The target is a MerR family transcriptional regulator from Burkholderiales, or possibly one domain of it. The site is a mostly helical stretch near its C-terminal end, where leucines, a methionine and a valine form a greasy strip bordered by charged side chains.

Target sequence: MSTHFYTPPDVLEAQALSLEELARACRMDSHWVIERVSTGILQCDAGCDAQNLSAHTSWRFSTHTVIRARRIADLERIFDADPQLAALTADLMEEVRQLRKQIKA

The binder is a 122-residue nanobody, which starts as: EVQLQASGGGFVQPGGSLRLSCAASGATGGFNAMGWFRQAPGKEREFVSAIGLGESSTHYYADSVKGRFTISRDNSKNTVYLQMNSLRAEDTATYYCAWIEVDLDLRLYFYWGQGTQVTVSS

Computed backbone of the complex, before any changes:
């Protein structure tokens, strides 16, 4: 009998990814994800209980974070970019995407 | 095309301070950041700091300079400064100003200024 985990519906419309699933989606190892969360480049969206900070197996990442993480991973890989530069670039790309939505609307 | 004018380099003792400035000219639309990279002899160019020029002026720092360097911009938004405090010998490098742009097709462009030398030595 498997236990099904619920994700809060108002922010996450699909089942959130685990640490290992996010790393695989980015084509990176889990250590890469842990480092980017520790430096604040990525946010852990759920399961980051302060009582058990070493229990990263309970971490969950929203769809928004997955898209951002994949962009950052691609930028680091394609351009050999510093993680902070990759984060900056991902932020700029998101600003452009939001403007494009407003223009088309 | 964007043109970048960097200044403020020089010779300084360890623990000292320098302030770099970079002015951009040339009309550009789009979503932009300005920043600083550096290259020491025999090493690859590395990211130092950048600031977004949009509505939210988010600051970015390489781990090696956090807490010692501060990036800022003036009200014109086309001039940025890098205040470098607590300088160390390993900060010795040619510092390059960069204009970083993402166009409406999400293409990434880098524009580089001339380097300015920073030398930290006792």
């Amino acid at each position: 009998m498997s236990t099904h985990f619920y994700t809060p519906p108002d922010v996450l419309e699909a089942q959130a990814l685990s640490l290992e699933e996010l790393a695989r989606a980015c084509r990176m190892d889990s250590h890469w994800v842990i480092e980017r969360v520790s430096t604040g480049i990525l946010q852990c969206d759920a399961g980051c209980d302060a009582q058990n900070l070493s229990a990263h197996t309970s971490w969950r990442f929203s769809t928004h974070t997955v898209i951002r993480a994949r962009r950052i991973a691609d930028l680091e890989r394609i351009f050999d970019a510093d993680p902070q530069l990759a984060a900056l670039t991902a932020d700029l790309m998101e600003e452009v995407r939001q403007l494009r939505k407003q223009i088309k609307a | 095309e964007v043109q970048l004018q960097a200044s403020g380099g020089g010779f300084v003792q360890p623990g000292g301070s320098l302030r770099l400035s970079c002015a951009a000219s040339g009309a550009t639309g789009g979503f932009n950041a300005m920043g600083w990279f550096r290259q020491a002899p025999g090493k690859e160019r590395e990211f130092v700091s950048a600031i977004g020029l949009g509505e939210s002026s988010t600051h970015y720092y390489a781990d090696s300079v956090k807490g010692r360097f501060t990036i800022s911009r003036d009200n014109s938004k086309n001039t940025v400064y890098l205040q470098m405090n607590s300088l160390r010998a390993e900060d010795t490098a040619t510092y390059y100003c960069a204009w970083i742009e993402v166009d409406l097709d999400l293409r990434l462009y880098f524009y580089w200024g001339q380097g300015t030398q920073v030398t930290v030595s006792s």

Every structure and binding outcome here comes from computational prediction, and nothing has been measured. Residues are numbered sequentially along each chain, not by an antibody scheme.

In the starting model, the binder's framework residues F37, F47 and Y60 cover the target between D82 and D91. Its binding loops CDR1 and CDR3 follow the helix out to target L99 and R100. Each mutant is built on the best design so far, called the template, and compared with it.

Problem: Binder G54, in CDR2, has no lasting contact with the target. What does G54S do?

Solution: It is predicted to diminish binding sharply, and the mutant has no reliable bound structure. Contacts don't explain this. In this template, the loop may depend on glycine's backbone freedom.

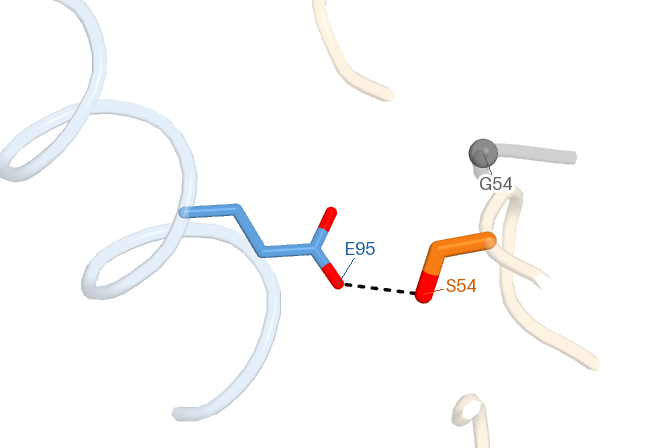
G54S near target E95, with the old side chain gray, the new one orange and target residues blue. In every panel, a dashed line is a polar contact in that particular model; a bond that most other predictions lack is treated as absent in the text.

Problem: In CDR3, I100 grazes target L85, L88 and L92. How does I100V fare?

Solution: Predicted binding diminishes, and the binder's placement becomes uncertain. Valine keeps isoleucine's branching but is a carbon shorter, so it may fall short of leucines that were only just within reach.

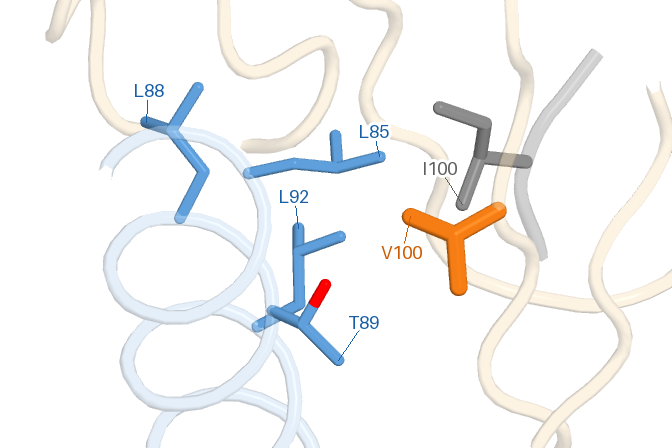
I100V with target L85, L88, T89 and L92.

Problem: F110, late in CDR3, rests against target L85. What happens with F110W?

Solution: The mutation is predicted to diminish binding. No dependable complex emerges, perhaps because tryptophan's double ring is too broad for the space beside the leucine.

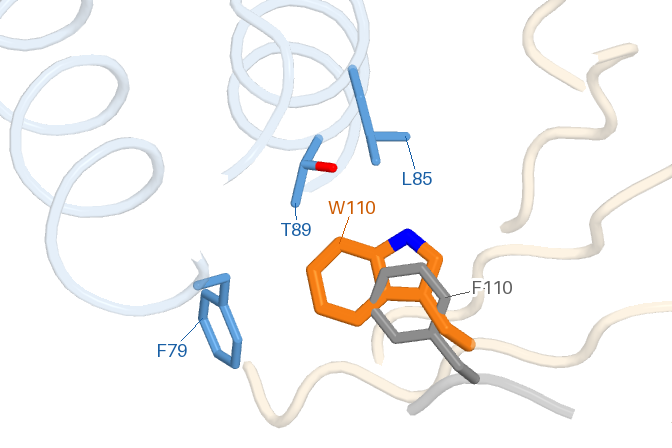
F110W with target F79, L85 and T89.

Problem: N32 in CDR1 brushes target L92. What is the effect of N32W?

Solution: Modelled binding diminishes greatly, leaving no trustworthy contacts to inspect. Tryptophan is much larger than asparagine and could crowd either the target helix or its own loop.

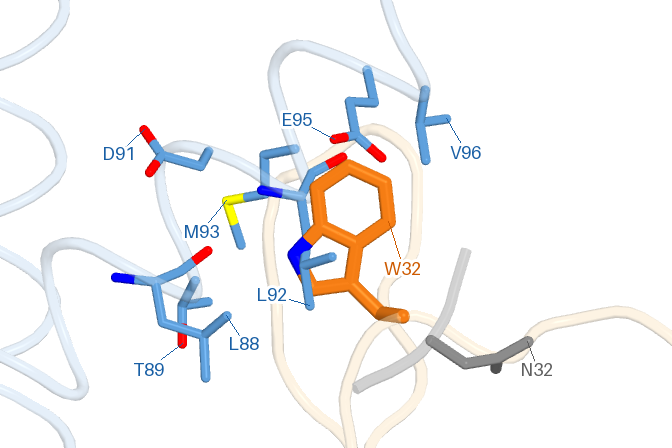
N32W laid onto the template's pose, with target L88, T89, D91, L92, M93, E95 and V96.

Problem: Next door, F31 lies against target E95, V96 and L99. Does F31Y change anything?

Solution: Yes, it is predicted to diminish binding, and the bound arrangement is unclear. Tyrosine adds only a hydroxyl, but a polar group may be costly to tuck beside valine and leucine, which cannot replace the water it gives up.

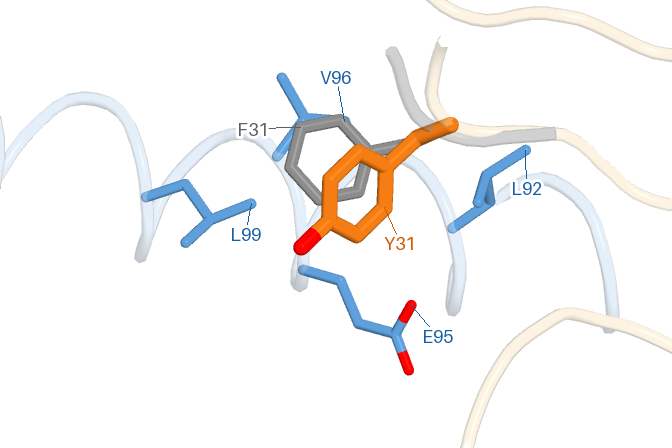
F31Y with target L92, E95, V96 and L99.

Problem: In CDR3, D103 skims target V96, while L106 presses on target M93 and V96. What comes of D103E/L106H?

Solution: The pair is predicted to diminish binding severely, with no convincing fit. Polar histidine may be a poor partner for this oily patch, though the longer acid at 103 could share the blame.

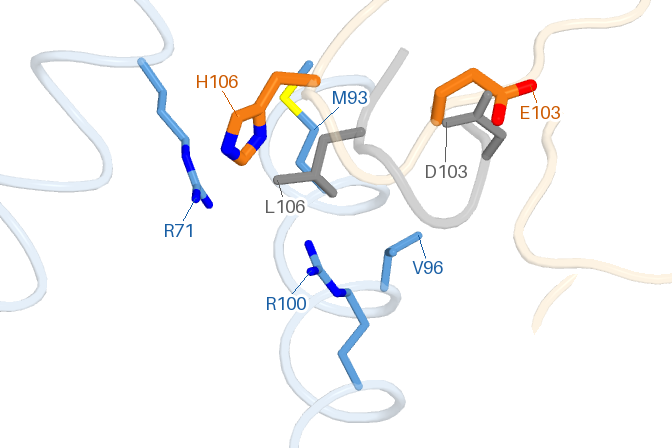
D103E/L106H laid onto the template's pose, with target R71, M93, V96 and R100.

Problem: CDR3's L104 lightly touches target V96, L99 and R100, and F110 meets target L85. How does L104V/F110M compare?

Solution: Computed binding diminishes, and the complex is poorly defined. Valine has less reach than leucine, and methionine swaps a rigid ring for a flexible chain. Both remain hydrophobic, so shape may be at issue at either position.

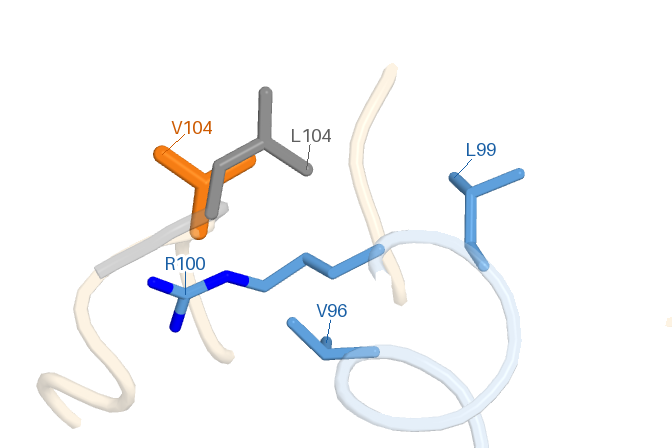
L104V with target V96, L99 and R100.

Problem: Binder L106 covers target M93 and V96. What does L106T do there?

Solution: Threonine is predicted to diminish binding, and its contacts cannot be assigned with confidence. Short and partly polar, it probably covers less of the nonpolar surface than leucine does.

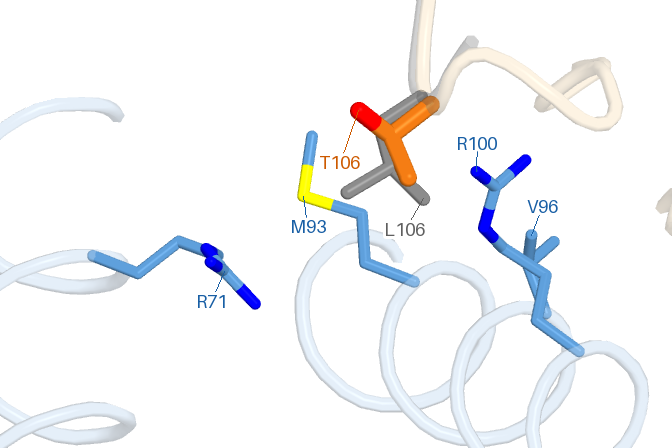
L106T with target R71, M93, V96 and R100.

Problem: What if the same leucine, on target M93 and V96, undergoes L106Y?

Solution: This is predicted to boost binding, and the mutant becomes the template. Y106 keeps both contacts and also lies against target R100. Tyrosine plausibly suits this boundary: its ring can cover nonpolar side chains and the arginine's long stem, while its hydroxyl can stay near water.

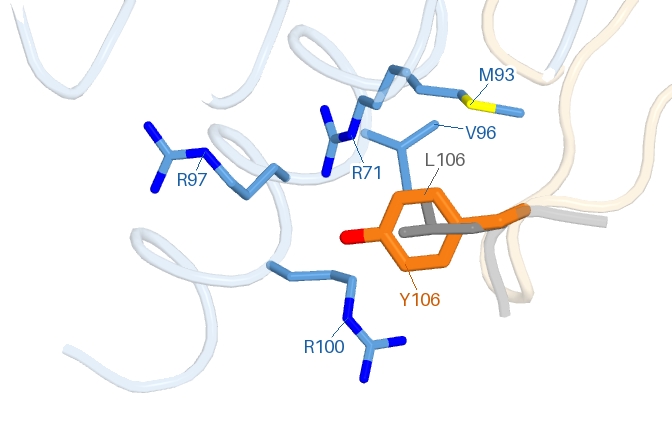
L106Y with target R71, M93, V96, R97 and R100.

Problem: D105 in CDR3 just reaches target R100, and F110 sits on target L85. What follows from D105Q/F110V?

Solution: Predicted binding diminishes steeply. Q105 holds no steady contact, and V110 leaves L85 and merely grazes target M1, suggesting that the binder has shifted. Losing the phenyl ring is a plausible cause, but its effect cannot be separated from losing the charge at 105.

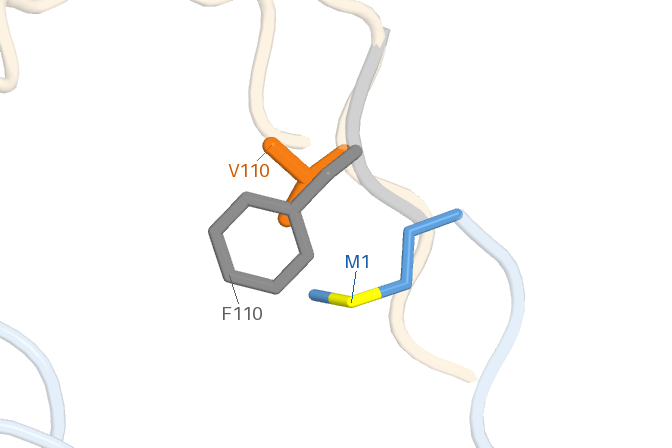
F110V near target M1, with the template binder laid onto the mutant's pose.

Problem: Binder F31 contacts target E95, V96 and L99. How does F31R turn out?

Solution: It is predicted to diminish binding greatly, and no credible docking remains. Arginine could in principle pair with E95, but placing a charge beside V96 and L99 probably costs more than such a pairing returns.

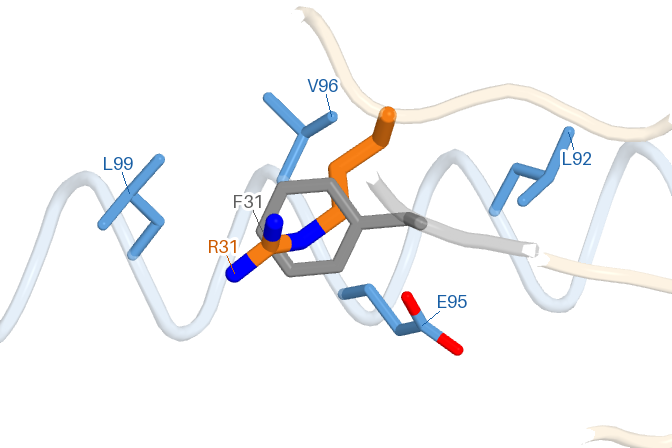
F31R with target L92, E95, V96 and L99.

Problem: The ring of binder F110 leans on target L85. What about F110Y?

Solution: Modelled binding diminishes sharply, with no well-defined complex. The added hydroxyl may be forced into a snug, nonpolar space without a hydrogen-bond partner.

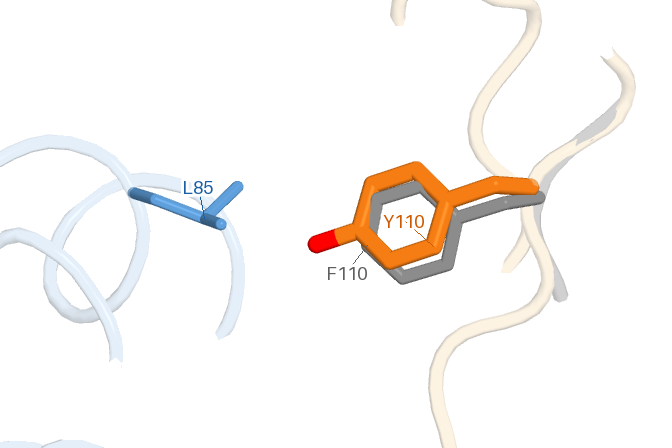
F110Y laid onto the template's pose, with target L85.

Problem: Y106 spans target M93, V96 and R100, and nearby L108 touches target T89. What does Y106Q/L108M do to this stretch of CDR3?

Solution: Together the mutations are predicted to diminish binding severely, and the binder cannot be placed reliably. Glutamine lacks a broad nonpolar face, as did threonine and histidine at 106, though the more flexible M108 may also contribute.

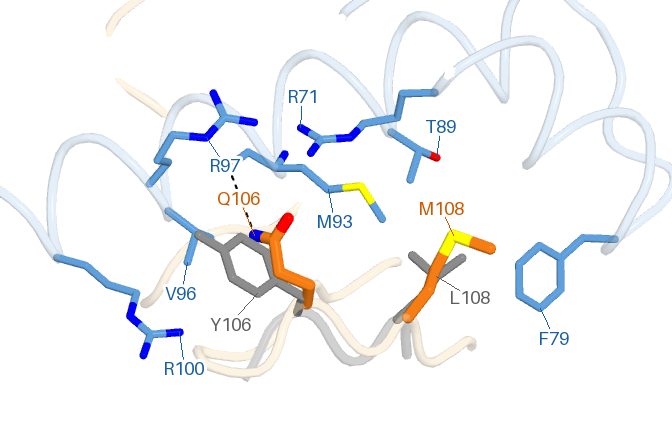
Y106Q/L108M with target R71, F79, T89, M93, V96, R97 and R100.

Problem: G52 in CDR2 makes no consistent contact with the target. How does G52P fare?

Solution: Proline is predicted to boost binding, and it joins Y106 in the template. P52 settles against target L88. Its ring adds nonpolar surface where glycine had no side chain, and its restricted backbone may also steady the loop.

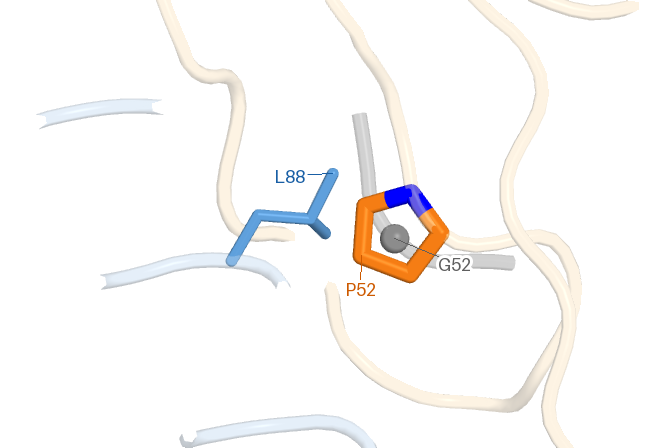
G52P with target L88.

Problem: Binder G54 still has no regular partner on the target. What does G54S do now that P52 and Y106 are present?

Solution: Predicted binding is essentially unchanged, so the template keeps glycine. S54 brushes target E95. The earlier penalty for this mutation is gone, possibly because P52 shapes the loop or because the interface is better anchored overall.

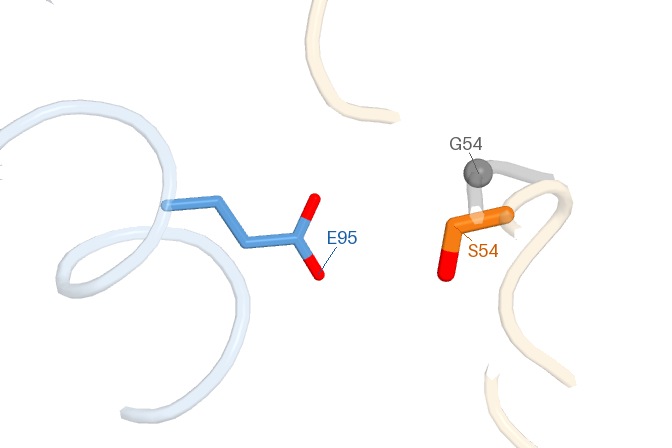
G54S with target E95.

Problem: Back in CDR1, F31 rests on target E95, V96 and L99. What is the effect of F31L?

Solution: Binding is predicted to hold about level, and the template stays. L31 keeps E95 and V96 but loses L99, which suggests that neither an aromatic ring nor the reach to L99 is essential here.

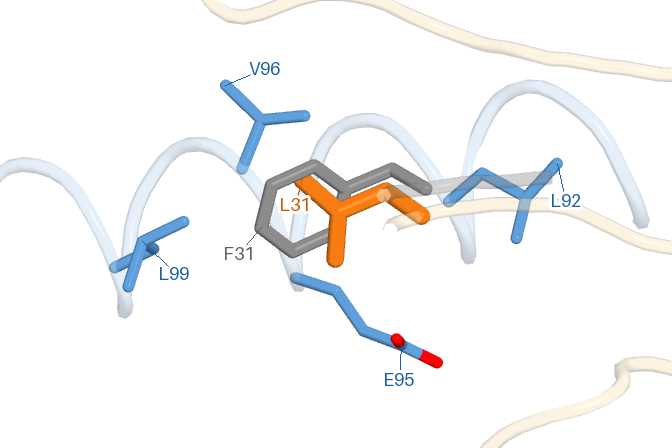
F31L with target L92, E95, V96 and L99.

Problem: A33 in CDR1 nestles against target L88. What happens with A33P?

Solution: The mutation is predicted to diminish binding drastically, leaving the bound structure in doubt. Proline removes a backbone hydrogen-bond donor and adds bulk, either of which could disturb a close fit made by alanine's methyl group.

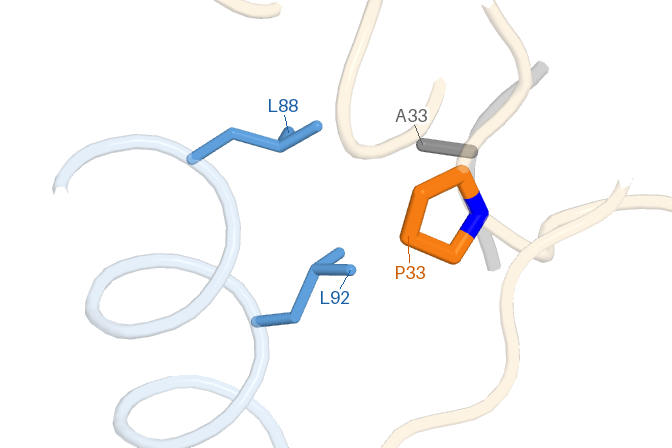
A33P laid onto the template's pose, with target L88 and L92.

Problem: Binder G54 lacks a steady contact, while L108 meets target T89. How does G54S/L108P compare?

Solution: Computed binding stays about the same, and neither mutation is kept. S54 hydrogen-bonds to target E95, and P108 touches target L75, F79, T89 and M93. Binder I100, Y106 and F110 also gain packing against target L85, R97 and F79, respectively. The wider contact brings no net benefit, perhaps because loop strain offsets it.

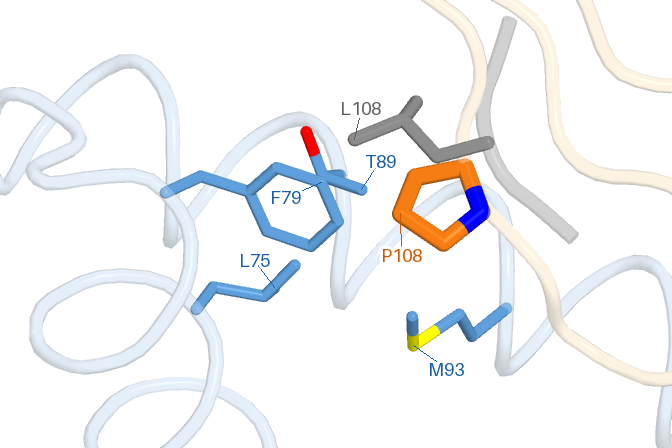
L108P with target L75, F79, T89 and M93.

Problem: F31 lies on target E95, V96 and L99, whereas E101 in CDR3 has no stable target contact. What does F31A/E101Q do?

Solution: The pair is predicted to boost binding and enters the template. A31 sits against target L92 and E95, while Q101 still has no steady partner. Alanine may let CDR1 approach the helix more closely, and glutamine removes a negative charge that could repel the site's acidic residues. Neither mutation appears alone, so the credit cannot be divided.

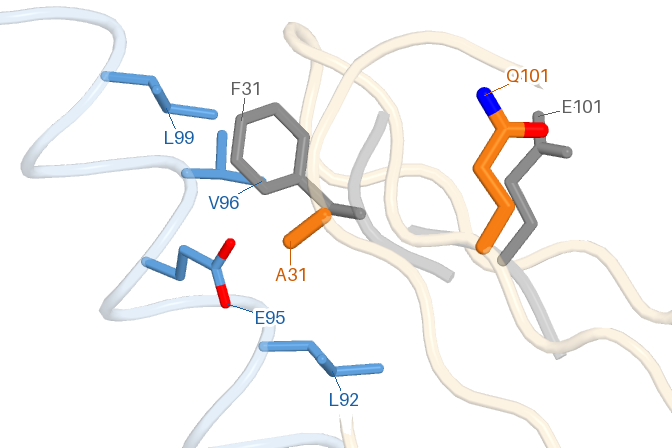
F31A/E101Q with target L92, E95, V96 and L99.

The best design overall carries F31A/G52P/E101Q/L106Y, which together are predicted to boost binding greatly over the start, with a confidently modelled interface.

Final sequence: EVQLQASGGGFVQPGGSLRLSCAASGATGGANAMGWFRQAPGKEREFVSAIPLGESSTHYYADSVKGRFTISRDNSKNTVYLQMNSLRAEDTATYYCAWIQVDLDYRLYFYWGQGTQVTVSS

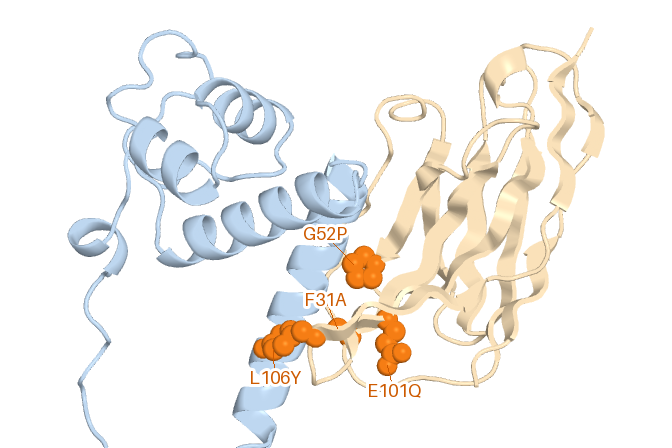
The whole final complex, with the target pale blue, the binder pale orange and side chains that differ from the start as orange spheres.

The predictions favor a binder that lays well-fitted nonpolar side chains along the target helix. In the framework, F37 and F47 cover target L85, with F47 also reaching D82 and Q84. Y60 lies on target Q84, A87 and L88 and hydrogen-bonds to D91. In CDR1, small A31 and A33 fit against the stretch holding target L88, L92 and E95. In CDR3, V102 covers target L92, M93 and V96, L108 meets target T89, and the backbone of L104 hydrogen-bonds to target R100.

At binder position 106, the favored side chain is tyrosine, which spans target M93, V96 and R100. Proline is favored at 52, though its touch on L88 is not among the final model's main contacts, so loop shape may be its larger role. Position 31 accepts nonpolar residues of several sizes, with alanine doing best in the company of Q101. I100 and F110 are also worth keeping, although neither is prominent in the final interface.

The predictions argue against tyrosine or arginine at 31, tryptophan at 32, proline at 33, valine at 100, and a larger or hydroxylated ring at 110. Threonine is disfavored at 106, while the evidence against histidine or glutamine there, and methionine or valine at 110, comes only from double mutants. Serine at 54 is costly in one template and tolerated in another, so each of these preferences is best judged in the design that will carry it.